# Minibinder design against an Actinoplanes anti-sigma factor antagonist

The target is an anti-sigma factor antagonist from Actinoplanes.

Target sequence: MTDYFAIVPGPVEAAPDGQTTIRVRLAGSLDLGTGGELREALRRVVGEGGADRIVVDLARVNFIDSEAISALIAGYHAAEDAGVTFRLTGPAGIVQRVLTVVGLTDLID

Starting binder: SRREKAREIREKLEELKSKGELTQEDWEELLELVMEIVFIIAFGDYDPEKAERFNASFFNAEPWAEFMRRFFDPKSLNEYLQLLIDLLQ

Backbone model:
Amino acid sequence: MTDYFAIVPGPVEAAPDGQTTIRVRLAGSLDLGTGGELREALRRVVGEGGADRIVVDLARVNFIDSEAISALIAGYHAAEDAGVTFRLTGPAGIVQRVLTVVGLTDLID
Amino acid sequence: SRREKAREIREKLEELKSKGELTQEDWEELLELVMEIVFIIAFGDYDPEKAERFNASFFNAEPWAEFMRRFFDPKSLNEYLQLLIDLLQ
Repeated sequence: MTDYFAIVPGPVEAAPDGQTTIRVRLAGSLDLGTGGELREALRRVVGEGGADRIVVDLARVNFIDSEAISALIAGYHAAEDAGVTFRLTGPAGIVQRVLTVVGLTDLID
Repeated sequence: SRREKAREIREKLEELKSKGELTQEDWEELLELVMEIVFIIAFGDYDPEKAERFNASFFNAEPWAEFMRRFFDPKSLNEYLQLLIDLLQ
């Protein structure tokens, strides 16, 4: 119950300008080793290609640990190396505060 | 003791801010300070349960420093350092 955690990559969606986006929805508590799963999921999304932009949706995330933050940074680097835009959306509460302190605020849409 | 720690962190941040360019050692020091600030600011009055769950030891300095160098120019880096100082006031 308290260990609820989900990573849900969505489909590739096209915008009117021809740009494509994949939204990766996260939910629950990103701790207790979930950062490894997040790292792999983001690596796969970037590596499979097909999107100009990856948006990681944090709206349902209630806690984030250092391993999960490292996974987000790895996702940024993989996306940057592939020419893919990497952004975050929806953080609140303690998650927003942690992201602010570690310098990731400008990735937040 | 926490006020003293915050003052020490602010002093170190001011020193880093006064540099034009950070060395690898400076980035490692900055990450250590950032992790301390997470405990002070994000967790409020220190919370051992949240601190343990956060587990700062998994955070690698070089990927983070590379992100900072890729994303921030010198002006925006100084603004970020000033933000950290202001959060500790």

All structures and binding outcomes here are computed predictions, not measurements.

## The central loop and helix 4

The first candidate is F54M/F71H. Binder F54 lies against target I64, D65, S66, I69 and V98, and binder F71 against target Y76, D106 and L107. The pair favorably shifts predicted binding and becomes the incumbent. M54 only grazes target S66, while H71 hydrogen-bonds to target Y76 and D106. A polar ring plausibly suits those partners, though neither mutation is tested alone.

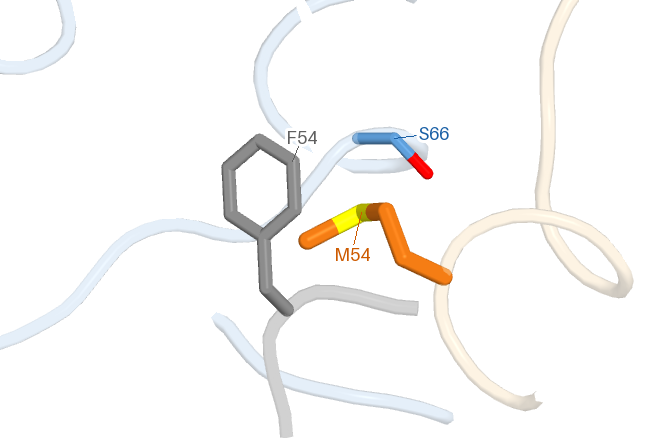
F54M near target S66, with the old binder overlaid on the new pose; old side chains are gray, new ones orange and target residues blue. Dashes in these pictures mark polar contacts in a single prediction; the description keeps to bonds found in a majority of the models.

In F59L/P63L, the outgoing F59 covers target S66, I69, S70 and I73, and P63 makes a backbone hydrogen bond to target H77. With these mutations, the binder is predicted to bind worse. L59 retains only target I69 and S70, and L63 trades its hydrogen bond for contact with target S70 and I73. Losing proline may unsettle the start of helix 4.

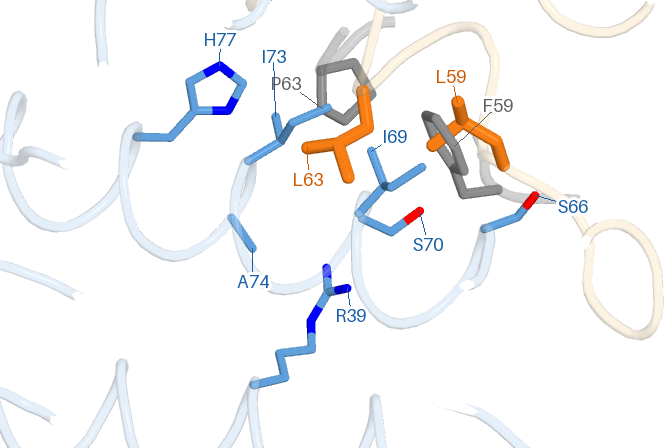
F59L/P63L with target I69, S70, I73 and H77.

P63F/H71L replaces the residues that hydrogen-bond to target H77, Y76 and D106. It is expected to lower affinity sharply. The binder shifts, F63 settling against target I69, I73 and V102 while L71 loses steady contact. Leucine cannot supply histidine's hydrogen bonds, and the new ring may displace the helix.

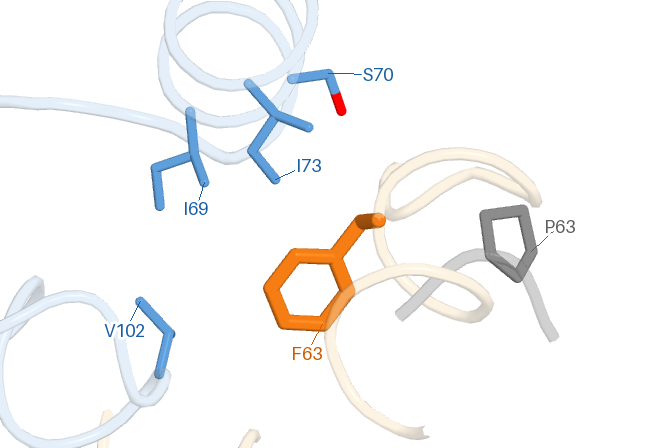
P63F with target I69, I73 and V102, the old binder overlaid on the new pose.

F59Q/F67L changes the ring covering target I69 and I73 and another resting on target Y76, L104 and L107. Carrying it, the binder is about unchanged in predicted binding. Q59 disengages, but binder F58 moves onto target I69 and S70, perhaps compensating. L67 keeps a hydrophobic footing on target I73, Y76 and L104.

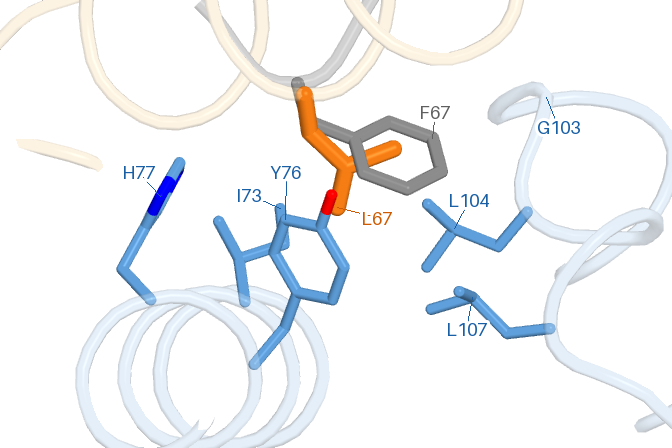
F67L with target I73, Y76, L104 and L107.

P63L/F67L alters the proline beside target H77 and the same ring at 67. When it enters the incumbent, modelled binding declines steeply. The pose changes, with L63 on target I73 and V102 and L67 detached. Since F67L was just tolerated, losing proline is the likelier cause.

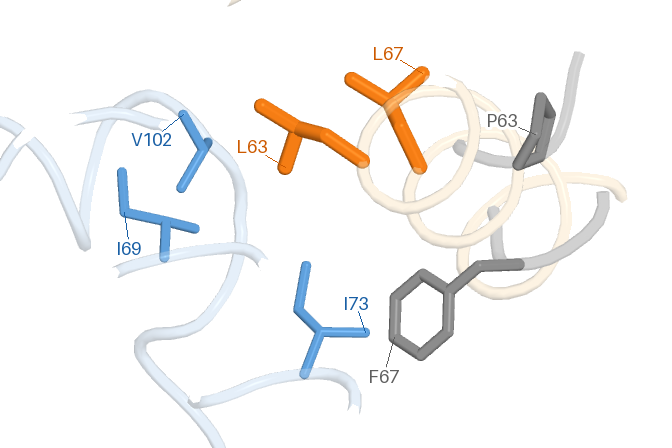
P63L/F67L with target I69, I73 and V102, the old binder overlaid on the new pose.

I41F/F67Y/R70E changes F67 along with I41, which touches target R97, and R70, which skims target Y76 and E80. It leaves predicted binding roughly where it was. Y67 preserves the ring's contacts, and F41 makes only slight contact. E70 hydrogen-bonds to target Y76 but approaches the like charge of target E80, effects that may cancel.

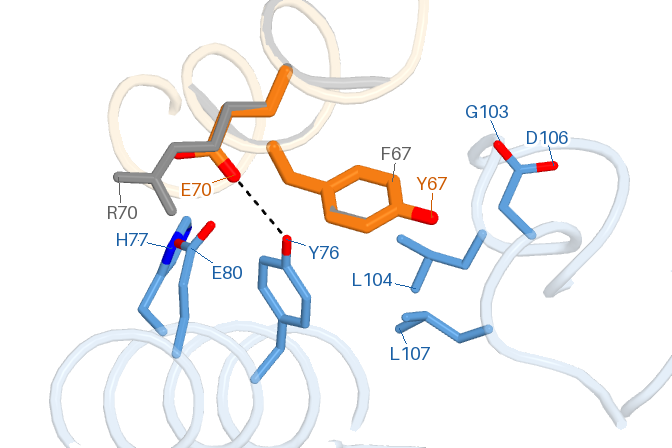
F67Y/R70E with target Y76, E80, L104 and L107.

## Helices 4 and 5 and their neighbors

M54L/Y80V replaces a light contact with target S66 and a tyrosine that touches target G103 and hydrogen-bonds to the target V101 backbone. With both made, the binder is predicted to bind far worse. No reliable complex emerges. Valine lacks tyrosine's reach and hydroxyl, a plausible but unisolated cause.

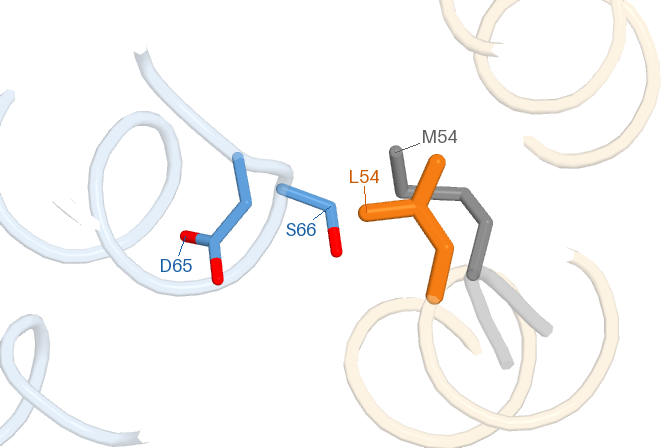
M54L with target D65 and S66.

A42R/E66L/F67N affects A42, which grazes target I94, E66, which lies against target H77, and F67 on the target's Y76/L104/L107 patch. It is expected to reduce affinity greatly. The binder cannot be placed with confidence. Asparagine probably suits that hydrophobic patch poorly, though the other mutations may contribute.

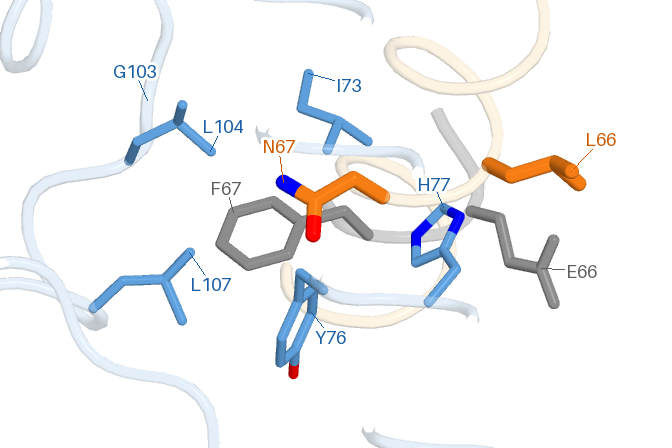
E66L/F67N with target Y76, H77, L104 and L107.

F59Y/F67M/L83V changes the rings over target I69 and L104, plus a leucine at the edge of target T100. Carrying it, the binder is heavily impaired in predicted binding. Y59 loses steady contact, V83 stays marginal, and M67 meets target I73, Y76 and L104. The tolerated F59Q/F67L looks much the same, so contacts do not explain this loss.

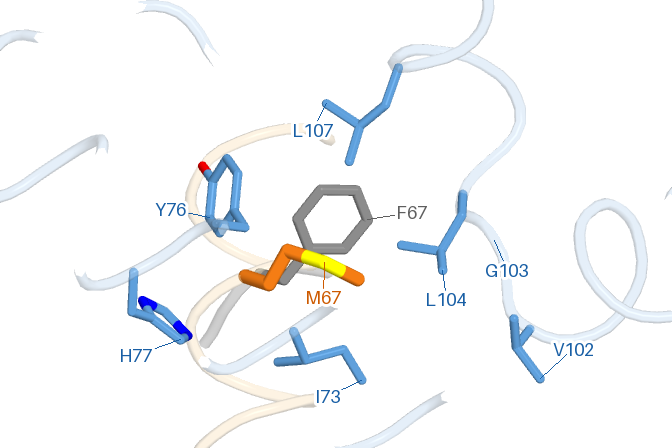
F67M with target I73, Y76 and L104.

F67V/L87I again replaces the ring on target Y76, L104 and L107, with a leucine that brushes target V101. When it is introduced, computed binding falls markedly. I87 stays peripheral, while V67 reaches only target Y76 and H77, and binder P63 loses its hydrogen bond. Valine may be too short to reach the target's leucines.

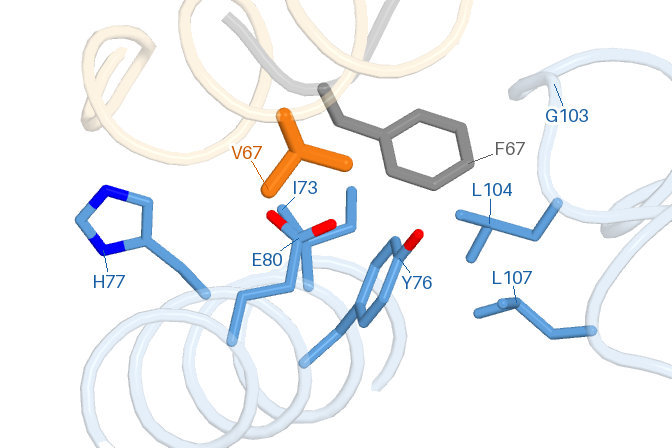
F67V with target Y76, H77, L104 and L107.

F67L/F72M changes that ring and F72, which skims target G103. Placed in the incumbent, it leaves predicted binding about level. M72 makes no steady contact, and L67 again covers target I73, Y76 and L104, suggesting that aromaticity is optional here.

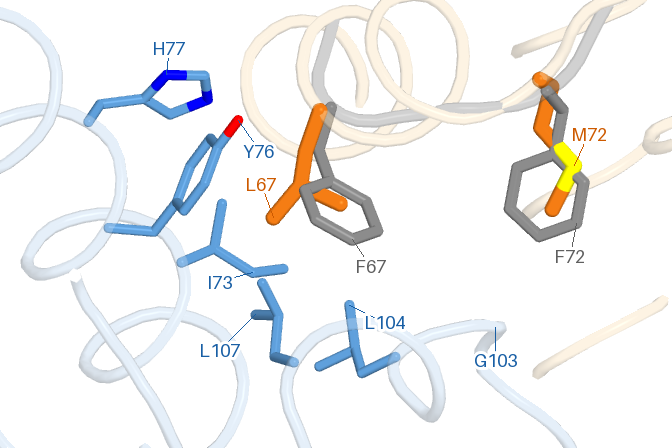
F67L/F72M with target I73, Y76, G103 and L104.

E66T/M68R/L84V replaces residues lying against target H77, G103 and V101, respectively. If it is made, the binder is predicted to bind much worse. No dependable pose results. Burying arginine or shortening the leucine could be costly, but the causes cannot be separated.

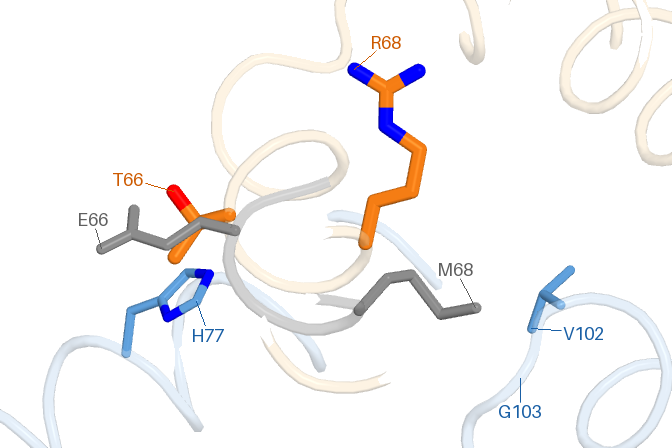
E66T/M68R with target H77, V102 and G103.

## Helix 2 and the target's R97–G103 stretch

In V34Y/W64Y, the original V34 rests on target V101 and V102, while W64 touches target I73 and hydrogen-bonds to the target V102 backbone. The pair is expected to lower affinity substantially. Y64 retains both interactions, but Y34 only grazes target V101. Tyrosine may be too bulky at 34.

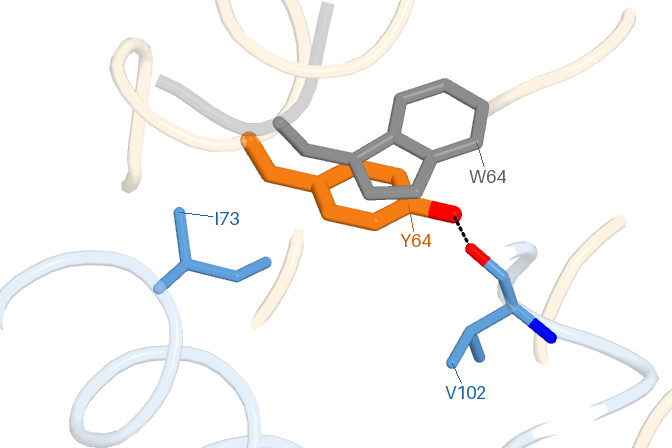
W64Y with target I73 and V102.

I41D/M68Q changes hydrophobic residues touching target R97 and G103. Carrying it, the binder is severely impaired in modelled binding. D41 forms a salt bridge with target R97 and Q68 hydrogen-bonds to the target V102 and G103 backbone, while binder H71 loses its bond to target Y76. The new bonds may not repay the cost of stripping water from polar groups.

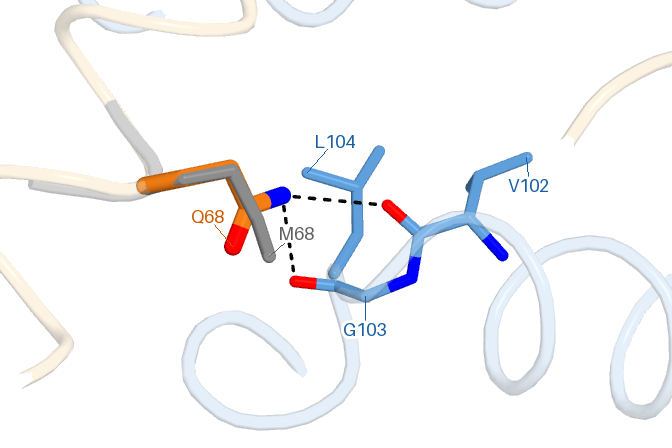
M68Q with target V102, G103 and L104.

A42L/R69E changes the alanine near target I94 and an arginine without steady target contact. When it is introduced, predicted binding holds about steady. L42 reaches target V98 and E69 stays off the interface, so the added hydrophobic contact apparently contributes little here.

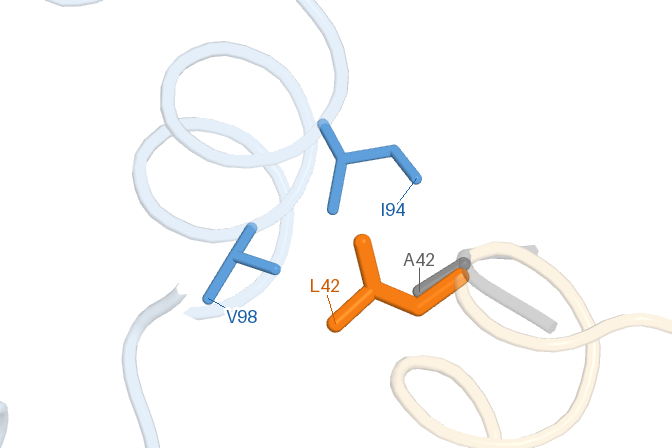
A42L with target I94 and V98.

## The target's F63–I73 stretch and the binder's helix 2

A42L/F58T/N60D changes that alanine, F58, which brushes target S66, and N60, which has no steady partner. It favorably shifts predicted binding and becomes the incumbent. L42 now meets target F63 and I94, T58 hydrogen-bonds to target S66, and D60 skims target S70. Binder D45 gains a salt bridge with target R97, and binder Y46 engages target N62 and F63. Because A42L/R69E brought no gain, the loop mutations probably contribute, perhaps by reseating helix 2.

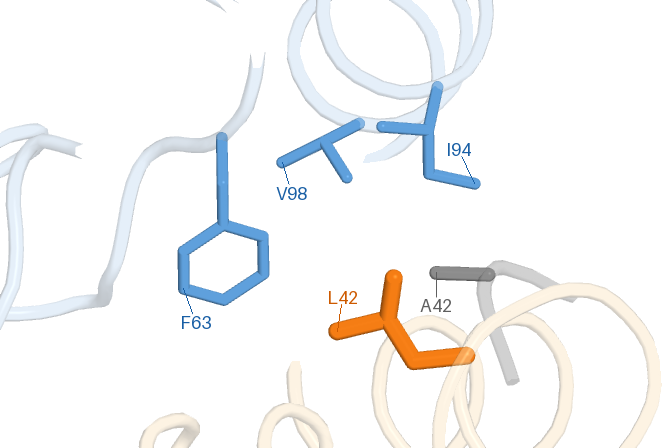
A42L with target F63, I94 and V98.

V38L/F59L replaces a valine on target V98 and V101 and the ring over target I69, S70 and I73. With it, the binder is predicted to bind about equally well. L38 keeps both partners and L59 only target I69. New backbone hydrogen bonds around target S66 may offset the reduced coverage.

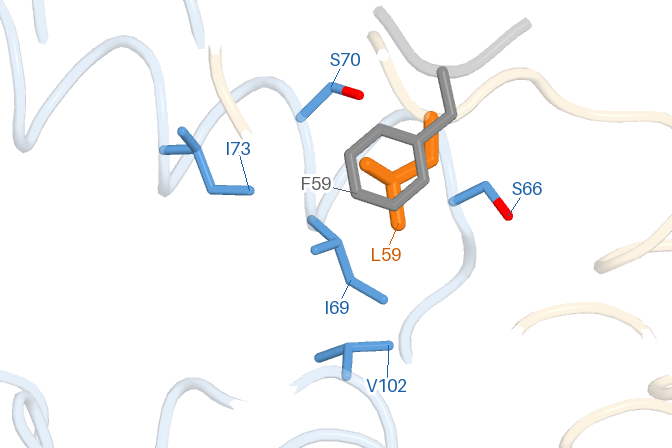
F59L with target I69, S70 and I73.

V34M/F59H changes the valine on target V101 and V102, together with F59. It is expected to lower affinity considerably. M34 keeps its partners, but H59 disengages, and binder D45 and Y46 lose their bonds to target R97 and N62. A longer side chain at 34 may push helix 2 out of position, although histidine's role is unresolved.

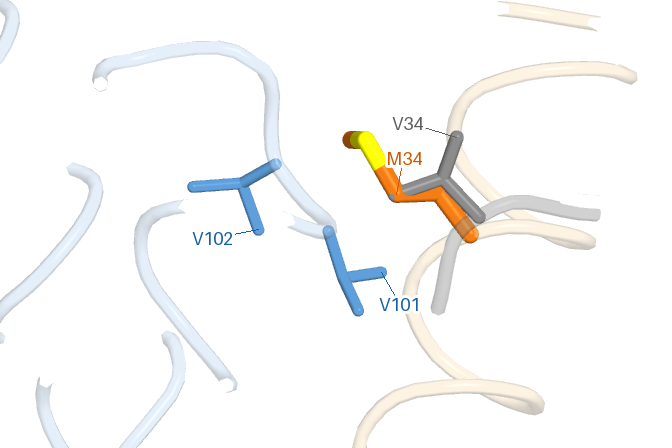
V34M with target V101 and V102.

R53Y/F59L changes F59 and an arginine that touches target D31, L32 and F63, forms a salt bridge with target D65 and bonds through its backbone to target S66. Carrying it, the binder is essentially unchanged in predicted binding. Y53 keeps only target D31 and F63, and L59 target I69 and S70. The salt bridge appears dispensable, perhaps because water competes for it.

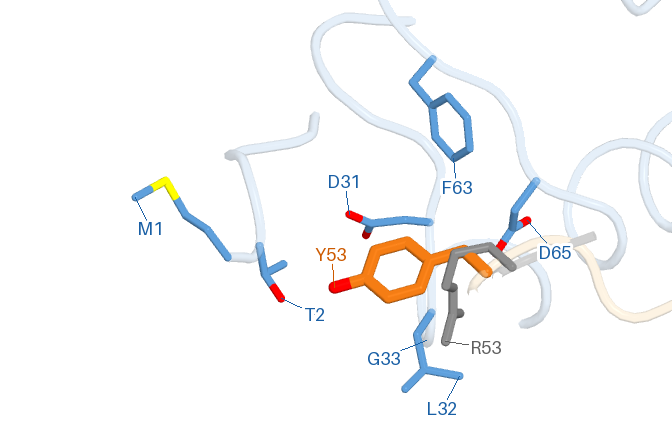
R53Y with target D31, L32, F63 and D65.

## What this target wants

The best design carries A42L/F54M/F58T/N60D/F71H. It is predicted to bind far better than the starting binder, with a confidently modelled interface.

Final binder: SRREKAREIREKLEELKSKGELTQEDWEELLELVMEIVFIILFGDYDPEKAERMNASTFDAEPWAEFMRRHFDPKSLNEYLQLLIDLLQ

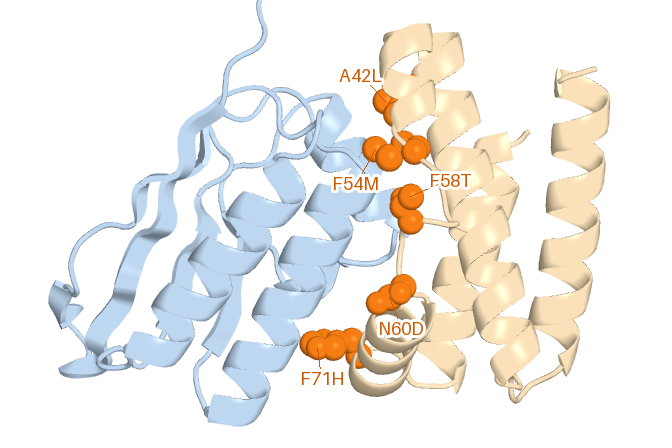
The final complex, with the target pale blue, the binder pale orange and side chains that differ from the start as orange spheres.

The predictions favor hydrophobic cover for target V98, V101 and V102, with a compact valine at binder 34 and valine or leucine at 38. Binder W64 and Y80 add hydrogen bonds to the target backbone there, supported by M68 and L84. The target's Y76/L104/L107 patch accepts phenylalanine, tyrosine or leucine at binder 67. Binder 59, over target I69, accepts phenylalanine or leucine, and glutamine in one setting.

Around these patches, the predictions favor binder P63 beside target H77, H71 bonding to target Y76 and D106, T58 bonding to target S66, and L42 against target F63 and I94.

They disfavor replacing binder P63, enlarging V34, making M68 polar, shortening Y80, or putting valine or asparagine at 67. Every mutation was tested in combination, so these assignments remain inferences.